# Nanobody variants against a putative lipoprotein

The target is a putative lipoprotein from Enterobacteriaceae, possibly a single domain of it: MPKSKNYNNVVKTPAPDWLAGYWQTKGPQRALVSPEAIGSLIVTKEGDTLDCRQWQRVIAVPGKLTLMSDDLTNVTVKRELYEVERDGNTIEYDGMTMERVDRPTAECAAALDKAPLPTPLP

The starting nanobody, numbered sequentially along the chain: EVQLVESGGGLVQPGGSLRLSCAASGFTFSDRIMSWVRQAPGKGLEWIGRIYRSGATNYNPSLQSLVTISRDNSKNTLYLQMNSLRAEDTATYYCARGGSSGQNFKYWGQGTTVTVSS

A model of the two together, with the target as the first chain:
Amino acid sequence: MPKSKNYNNVVKTPAPDWLAGYWQTKGPQRALVSPEAIGSLIVTKEGDTLDCRQWQRVIAVPGKLTLMSDDLTNVTVKRELYEVERDGNTIEYDGMTMERVDRPTAECAAALDKAPLPTPLP
Amino acid sequence: EVQLVESGGGLVQPGGSLRLSCAASGFTFSDRIMSWVRQAPGKGLEWIGRIYRSGATNYNPSLQSLVTISRDNSKNTLYLQMNSLRAEDTATYYCARGGSSGQNFKYWGQGTTVTVSS
């Protein structure tokens, strides 16, 4: 799997208004390990992100939103690249369809308390 | 309904070249990042690369010298050019809508099979 070569050099971009906020899967996703698993993406206005996936455990990976050839992309601290594509009122992210929600899951909120993002939550 | 139909597979000799096509319908092709993925017999999926709306590309480093992805937005068609093929390139080749490096795509084609053999 290809990865970004230089995470520290990734130029962070502010999130557009339609993207800043909290995103969460509803129902089963083929991209997740279980039908009961939940995928979440948290995006600050300044372009800091959290890719937070949960089932039996919570895996929370921070990242930066950037533009790659005019396409919004989340680059994680693990140097993974995940494009964020708008589809009406949902987004497509790493093979997941996510809907906007008002707040993170309790589990992802706990992860944020332990390791806050560099910029305020929206 | 989203449809992706790959074509151009077949038998090719080692050292040969082949161009695969993917015909897209049911969505605005020019608005979407597109990817190629392959699966050799008995193996896991291997991401080949992606092409952005602008035509810029990003490739799996292990395959970068062997492949070129292009698109023709006027024909709603994605292409994969493969050169200097080897037996290890024998696989089913899929086009997918999206650019995820995690190989998790919601929309896939049925695949086209390439066999590299003497």

The structures and binding outcomes here are all computed by a model, and none is measured.

Trial 1. Ile33→Asp, in the binder's CDR1, gives weaker predicted binding than the starting design, which remains the reference, meaning the best design so far. The model cannot place either version reliably on the target. The edit trades a branched hydrophobic side chain for a short acidic one, but there are no dependable contacts to explain the result.

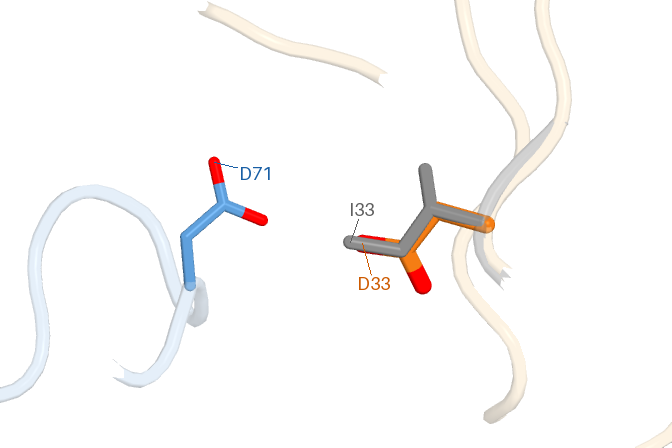
Ile33→Asp beside target Asp71, with the old binder laid onto the new pose, the old side chain in gray, the new one in orange and the target in blue. These views use one predicted model apiece and draw its polar contacts as dashes; the text follows the consensus of the predictions, so the two can differ.

Trial 2. Ile33→Met in CDR1, Arg50→Tyr in CDR2 and Ser101→Ile in CDR3 together make a design that is inferior by the score. The binder gives up a positive charge and gains hydrophobic surface, yet its position on the target is still uncertain. No single edit can be blamed, and all three are dropped.

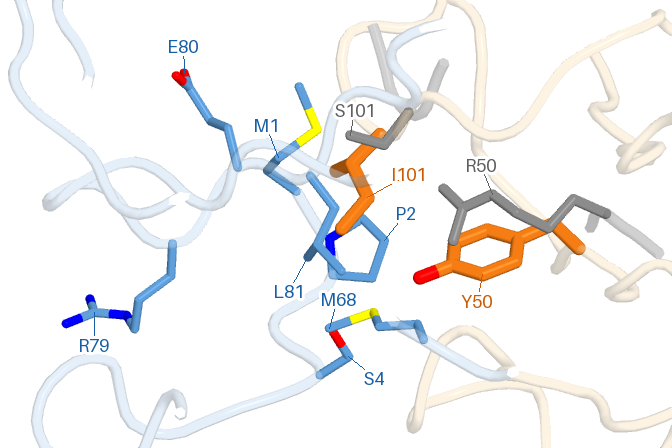
Ser101→Ile and Arg50→Tyr, with target Met1, Pro2, Met68, Glu80 and Leu81.

Trial 3. With Lys106→Phe in CDR3, predicted binding is about the same. An aromatic ring replaces a flexible, positively charged side chain, but neither version docks convincingly, so the tie says little about what this position needs. The reference keeps its lysine.

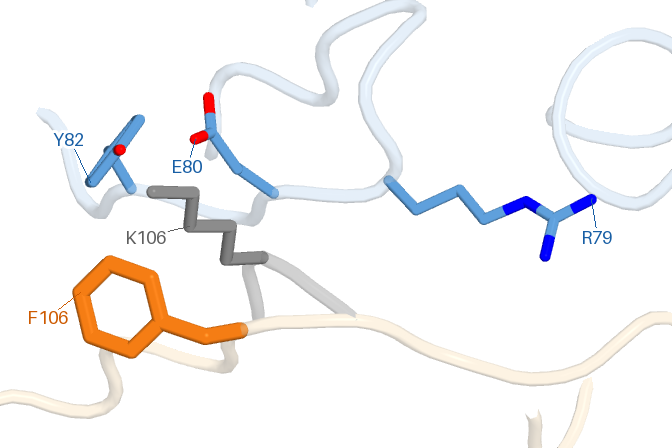
Lys106→Phe with target Arg79, Glu80 and Tyr82, the old binder laid onto the new pose.

Trial 4. Ser100→Tyr, also in CDR3, leaves the nanobody less likely to bind, by the model. Tyrosine retains a hydroxyl group but carries it at the end of a bulky ring. With no trustworthy placement before or after, the cause is unclear, and the serine stays.

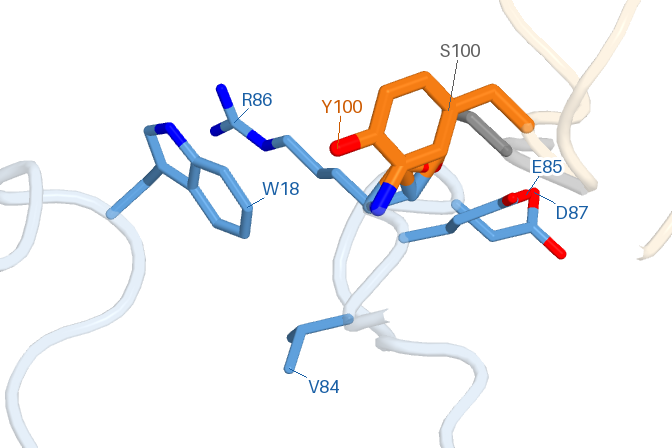
Ser100→Tyr with target Trp18, Val84, Glu85, Arg86 and Asp87, the old binder laid onto the new pose.

Trial 5. Arg97→Lys, at the start of CDR3, is inferior by the score. The positive charge survives, while arginine's broad guanidinium group gives way to a compact amine. That difference may matter, but the binding geometry is too uncertain to show how. The starting design is still the reference.

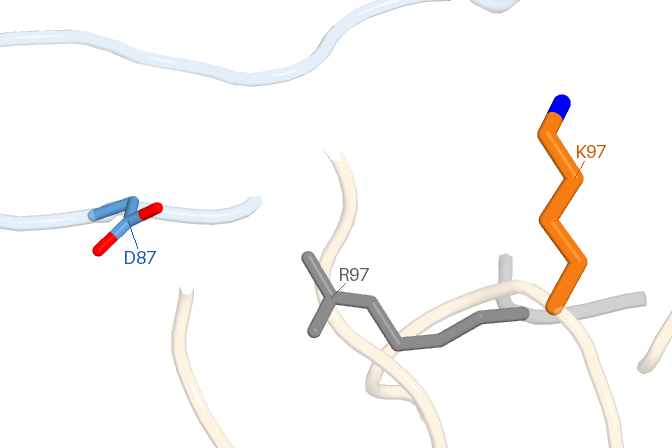
Arg97→Lys with target Asp87.

Trial 6. After Ile33→Ser in CDR1, predicted binding is stronger. The nanobody now takes a well-defined position, in which its Ser33 hydrogen-bonds to Asp71 and Glu83, both in strands of the target. A small, neutral hydroxyl plausibly suits these carboxylates, whereas isoleucine offers them no hydrogen bond and the aspartate of trial 1 would repel them. The methionine of trial 2 also lacks a donor, although it is not tested alone. Ser33 is carried forward in the new reference.

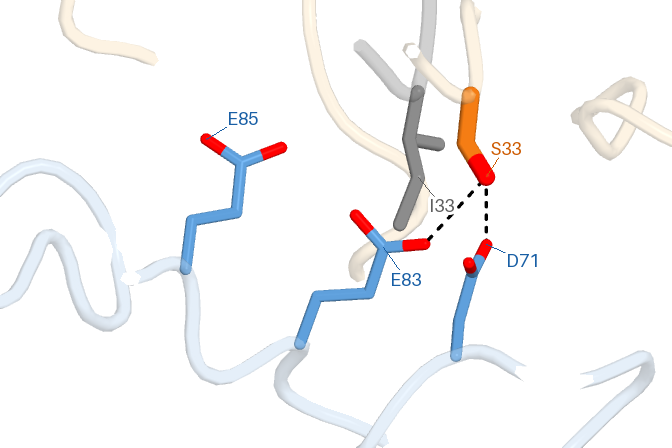
Ile33→Ser with target Asp71, Glu83 and Glu85.

Trial 7. Ser100→Pro in CDR3 makes the design far less likely to bind, by the model. In the reference, the binder's Ser100 rests against target Tyr82 and hydrogen-bonds to the backbone of target Glu83. With proline, the model no longer settles on a placement. Proline removes the hydroxyl and restricts the backbone, either of which could spoil the fit against this strand. Together with trial 4, this suggests a preference for a small polar residue, and Ser100 is retained.

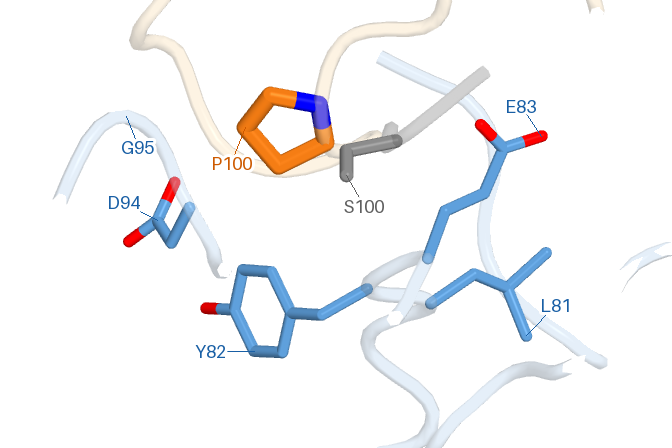
Ser100→Pro with target Leu81, Tyr82, Glu83, Asp94 and Gly95.

Trial 8. Tyr52→Trp in CDR2, combined with Gly98→His and Gly99→Lys in CDR3, gives far weaker predicted binding. Beforehand, the binder's Tyr52 lies against target Met68, Ser69 and Asp71. Its Gly98 grazes target Glu83 and Glu85, and the backbone of its Gly99 hydrogen-bonds to that same Glu83. Afterwards there is no reliable docking. Every edit adds bulk, so crowding is a reasonable guess, but this trial cannot locate it. The reference is unchanged.

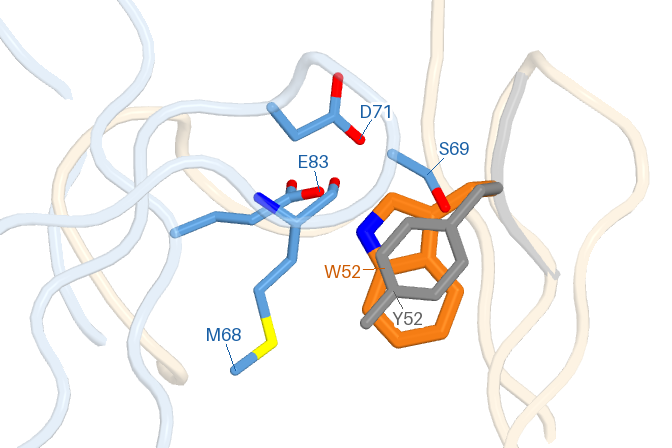
Tyr52→Trp with target Met68, Ser69, Asp71 and Glu83, the variant laid onto the earlier design's pose.

Trial 9. Arg32→Tyr in CDR1, with Ser101→Arg and Asn104→Glu in CDR3, is far inferior by the score. In the reference, the binder's Arg32 forms a salt bridge with target Glu85, and its Ser101 hydrogen-bonds to the backbone of target Leu81 through both side chain and main chain. Its Asn104 sits against target Ala31 and Asp94, hydrogen-bonding to the latter and pairing backbones with target Gly95. The variant has no settled position. Removing a salt bridge and putting an acid near Asp94 could both hurt, but the effects cannot be separated, and none of the edits is kept.

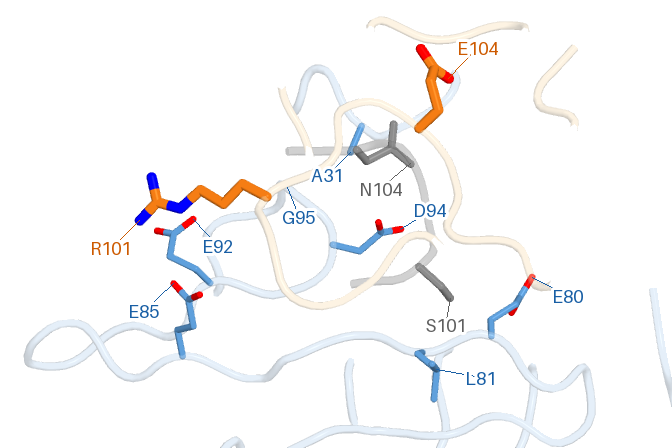
Asn104→Glu and Ser101→Arg, with target Ala31, Glu80, Leu81, Asp94 and Gly95.

Trial 10. Gly99→Phe in CDR3 makes the nanobody far more likely to bind, by the model. Glycine offers only a backbone hydrogen bond to target Glu83. Phenylalanine bonds backbone to backbone with that residue and packs against target Pro2, Leu81 and Glu83, probably filling space that glycine leaves empty. Bulk at this position is therefore not harmful in itself, whatever the lysine does in trial 8.

Other contacts shift too. The binder's Arg32 gains a hydrogen bond to the backbone of target Arg86, its framework Trp47 meets target Pro2, and its Arg97 forms a salt bridge with target Glu85. Meanwhile its Ser33 lets go of target Asp71, and its Ser100 leaves target Tyr82 and the Glu83 backbone. The benefit may come partly from this rearrangement. Phe99 joins Ser33 in the reference.

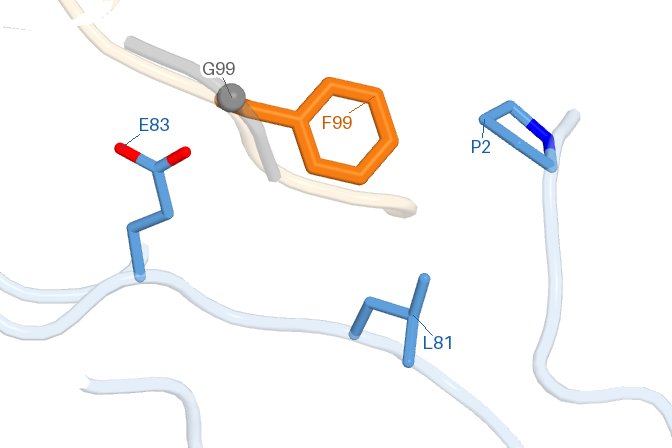
Gly99→Phe with target Pro2, Leu81 and Glu83.

Trial 11. With Asp31→Arg in CDR1, Asn58→Asp in CDR2 and Asn104→Arg in CDR3, predicted binding is weaker. Binder position 31 has no lasting contact in either form, and position 58 loses a faint touch on target Pro2. Arg104 keeps the contacts with target Ala31 and Gly95 and forms a salt bridge with Asp94, but it also comes close to the target's Arg53, whose like charge may offset that gain.

Elsewhere, the binder's own Arg53 meets target Asp70, and its Arg97 and Tyr107 engage target Glu92. Its Lys106 loses a salt bridge to that glutamate, and its Tyr52 parts from target Asp71. The cost cannot be assigned to one edit, and the reference stands.

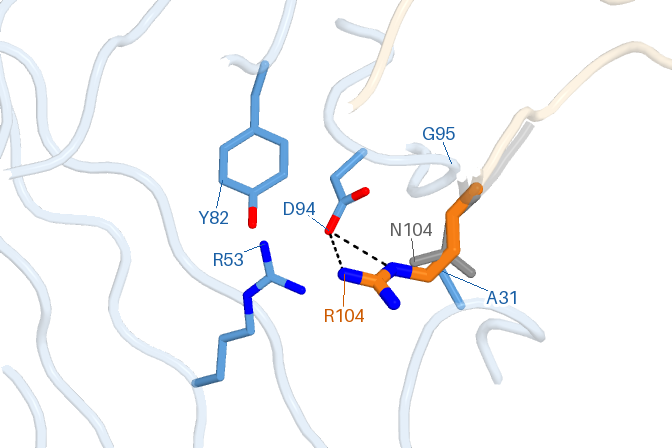
Asn104→Arg with target Ala31, Arg53, Tyr82, Asp94 and Gly95.

Trial 12. Arg32→Tyr, now alone, is far inferior by the score. In the reference, this CDR1 arginine forms salt bridges with target Glu85 and Asp87 and hydrogen-bonds to the backbone of Arg86 between them. With tyrosine, the model cannot position the binder with confidence, probably because a neutral ring cannot replace the charge pairing. The edit may thus have contributed to the result of trial 9, although the reference differs. Arg32 stays.

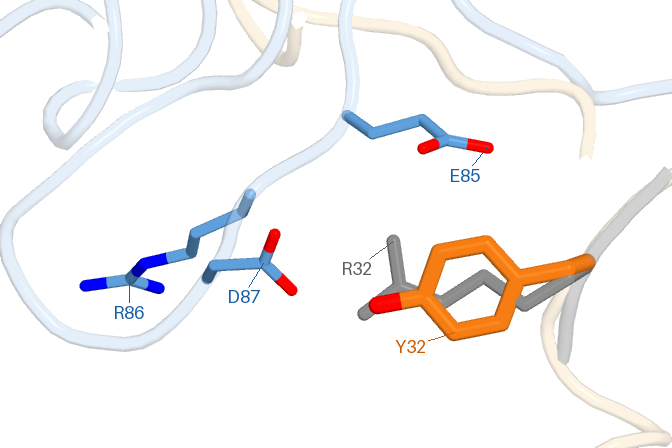
Arg32→Tyr with target Glu85, Arg86 and Asp87, the variant laid onto the earlier design's pose.

Trial 13. Gly98→His on its own gives far weaker predicted binding. This CDR3 glycine only brushes target Glu83 and Glu85, yet replacing it leaves no dependable complex. There may be no room for a ring, or the loop may need backbone angles that glycine adopts most easily. Either could also apply in trial 8. A residue with little direct contact can still matter greatly, and Gly98 is kept.

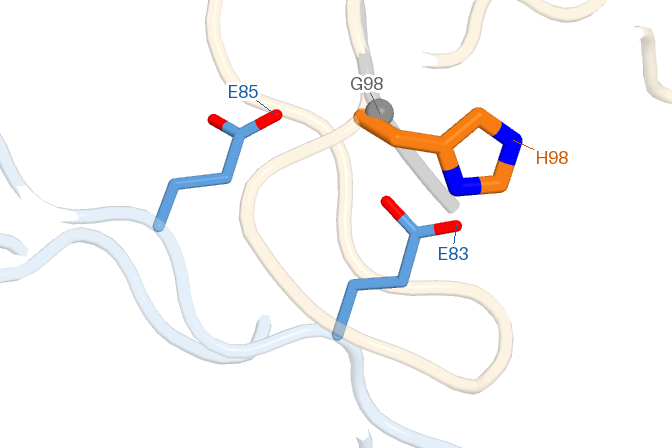
Gly98→His with target Glu83 and Glu85, the variant laid onto the earlier design's pose.

Trial 14. Arg32→Asp in CDR1 leaves the design far less likely to bind, by the model. The arginine's salt bridges to target Glu85 and Asp87 give way to an uncertain placement. Aspartate is shorter and would bring a negative charge to an already acidic patch. Since neutral tyrosine also fares badly, the simplest inference is that the site needs a long, positive side chain. The reference retains Arg32.

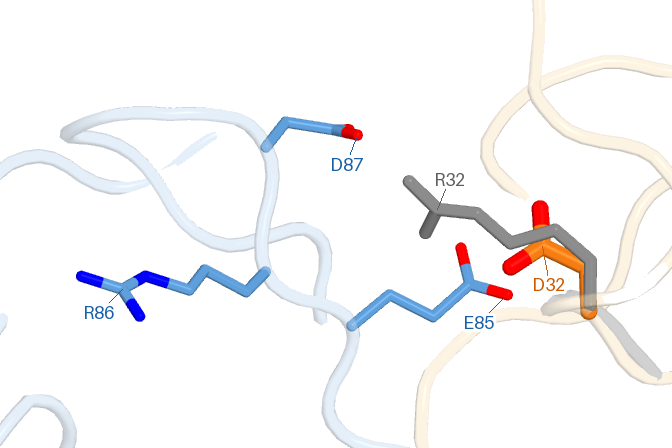
Arg32→Asp with target Glu85, Arg86 and Asp87, the variant laid onto the earlier design's pose.

Trial 15. Asn104→Ser in CDR3 is roughly level with the reference by the score. Serine still lies against target Asp94, now hydrogen-bonding to its backbone, and preserves the main-chain bond with target Gly95. Contact with target Ala31 goes, while the binder's Ser54 gains a hydrogen bond to target Ser69. Either small polar residue seems able to serve this target loop. The edit is not carried forward.

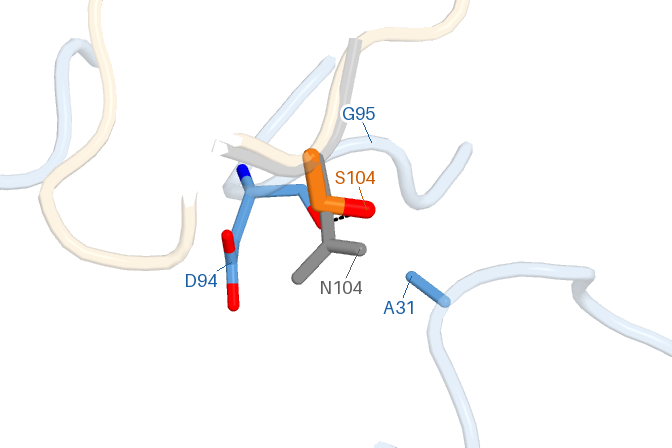
Asn104→Ser with target Ala31, Asp94 and Gly95.

Trial 16. Ala56→Gly in CDR2, with Gly102→Ser and Gln103→Leu in CDR3, gives stronger predicted binding. Binder position 56 loses a glancing contact with target Ser69. Where the binder's Gly102 only skims target Met1, Tyr82 and Asp94, serine hydrogen-bonds to Tyr82. Where its Gln103 hardly reaches target Met1, leucine packs against it, a natural pairing of hydrophobic side chains.

In CDR2, Arg53 gains contact with target Asp70 and Ser54 bonds to target Ser69, while Tyr52 moves off target Asp71. The firmer CDR3 contacts are a plausible source of the gain, but no edit is tested separately. All three enter the reference.

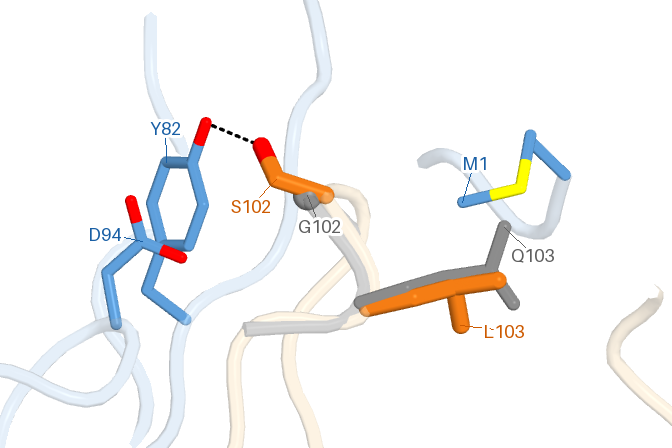
Gly102→Ser and Gln103→Leu, with target Met1, Tyr82 and Asp94.

Trial 17. Arg50→Tyr in CDR2 leaves predicted binding essentially unchanged. The arginine makes only marginal contact with target Met68 and Leu81, whereas tyrosine rests on target Pro2. The binder's Trp47 gains contact with target Met1, and its Phe99 shifts from target Pro2 and Leu81 to Asp71 and Thr73. Packing appears to be redistributed without net benefit, so the reference keeps Arg50.

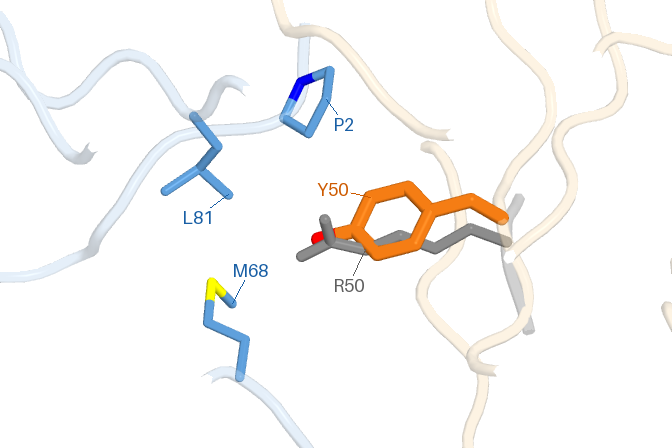
Arg50→Tyr with target Pro2, Met68 and Leu81.

The best design overall is that of trial 16, which carries Ile33→Ser, Ala56→Gly, Gly99→Phe, Gly102→Ser and Gln103→Leu. Its predicted binding is far stronger than that of the starting design, and its interface is modelled with confidence.

Its sequence is: EVQLVESGGGLVQPGGSLRLSCAASGFTFSDRSMSWVRQAPGKGLEWIGRIYRSGGTNYNPSLQSLVTISRDNSKNTLYLQMNSLRAEDTATYYCARGFSSSLNFKYWGQGTTVTVSS

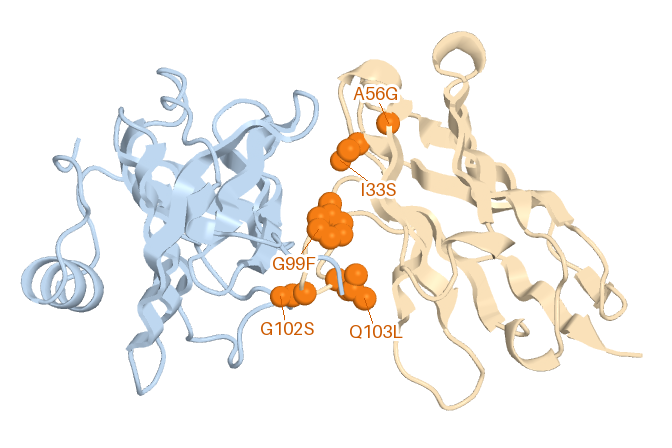
The whole final complex, with the target in pale blue, the binder in pale orange and the side chains that differ from the start as orange spheres.

The predictions favor a binder that meets this target's acidic strands with positive charges and hydrogen-bond donors. The binder's Arg32, the best-supported case, pairs with target Glu85 and Asp87, as does its Arg97. Its Arg53 pairs with target Asp71 and its Lys106 with target Glu92, while a small hydroxyl side chain at position 33 suits target Glu83.

They also favor a CDR3 that bonds backbone to backbone with target Leu81 and Glu83, using glycine at 98, an aromatic ring at 99 and serines at 100 and 101. Asparagine or serine at 104 fits the target's Asp94 and Gly95 loop. Serine at 102 and leucine at 103 are supported only as a set with glycine at 56. Around this core, the binder's Trp47 covers target Pro2, and its Tyr52 covers target Met68 and Ser69.

The predictions argue against losing the binder's Arg32, and against isoleucine or aspartate at 33, histidine at 98, and proline or tyrosine at 100. Lysine at 97 is disfavored in the starting design, and charged residues at 104 deserve caution, although they appear only alongside other edits.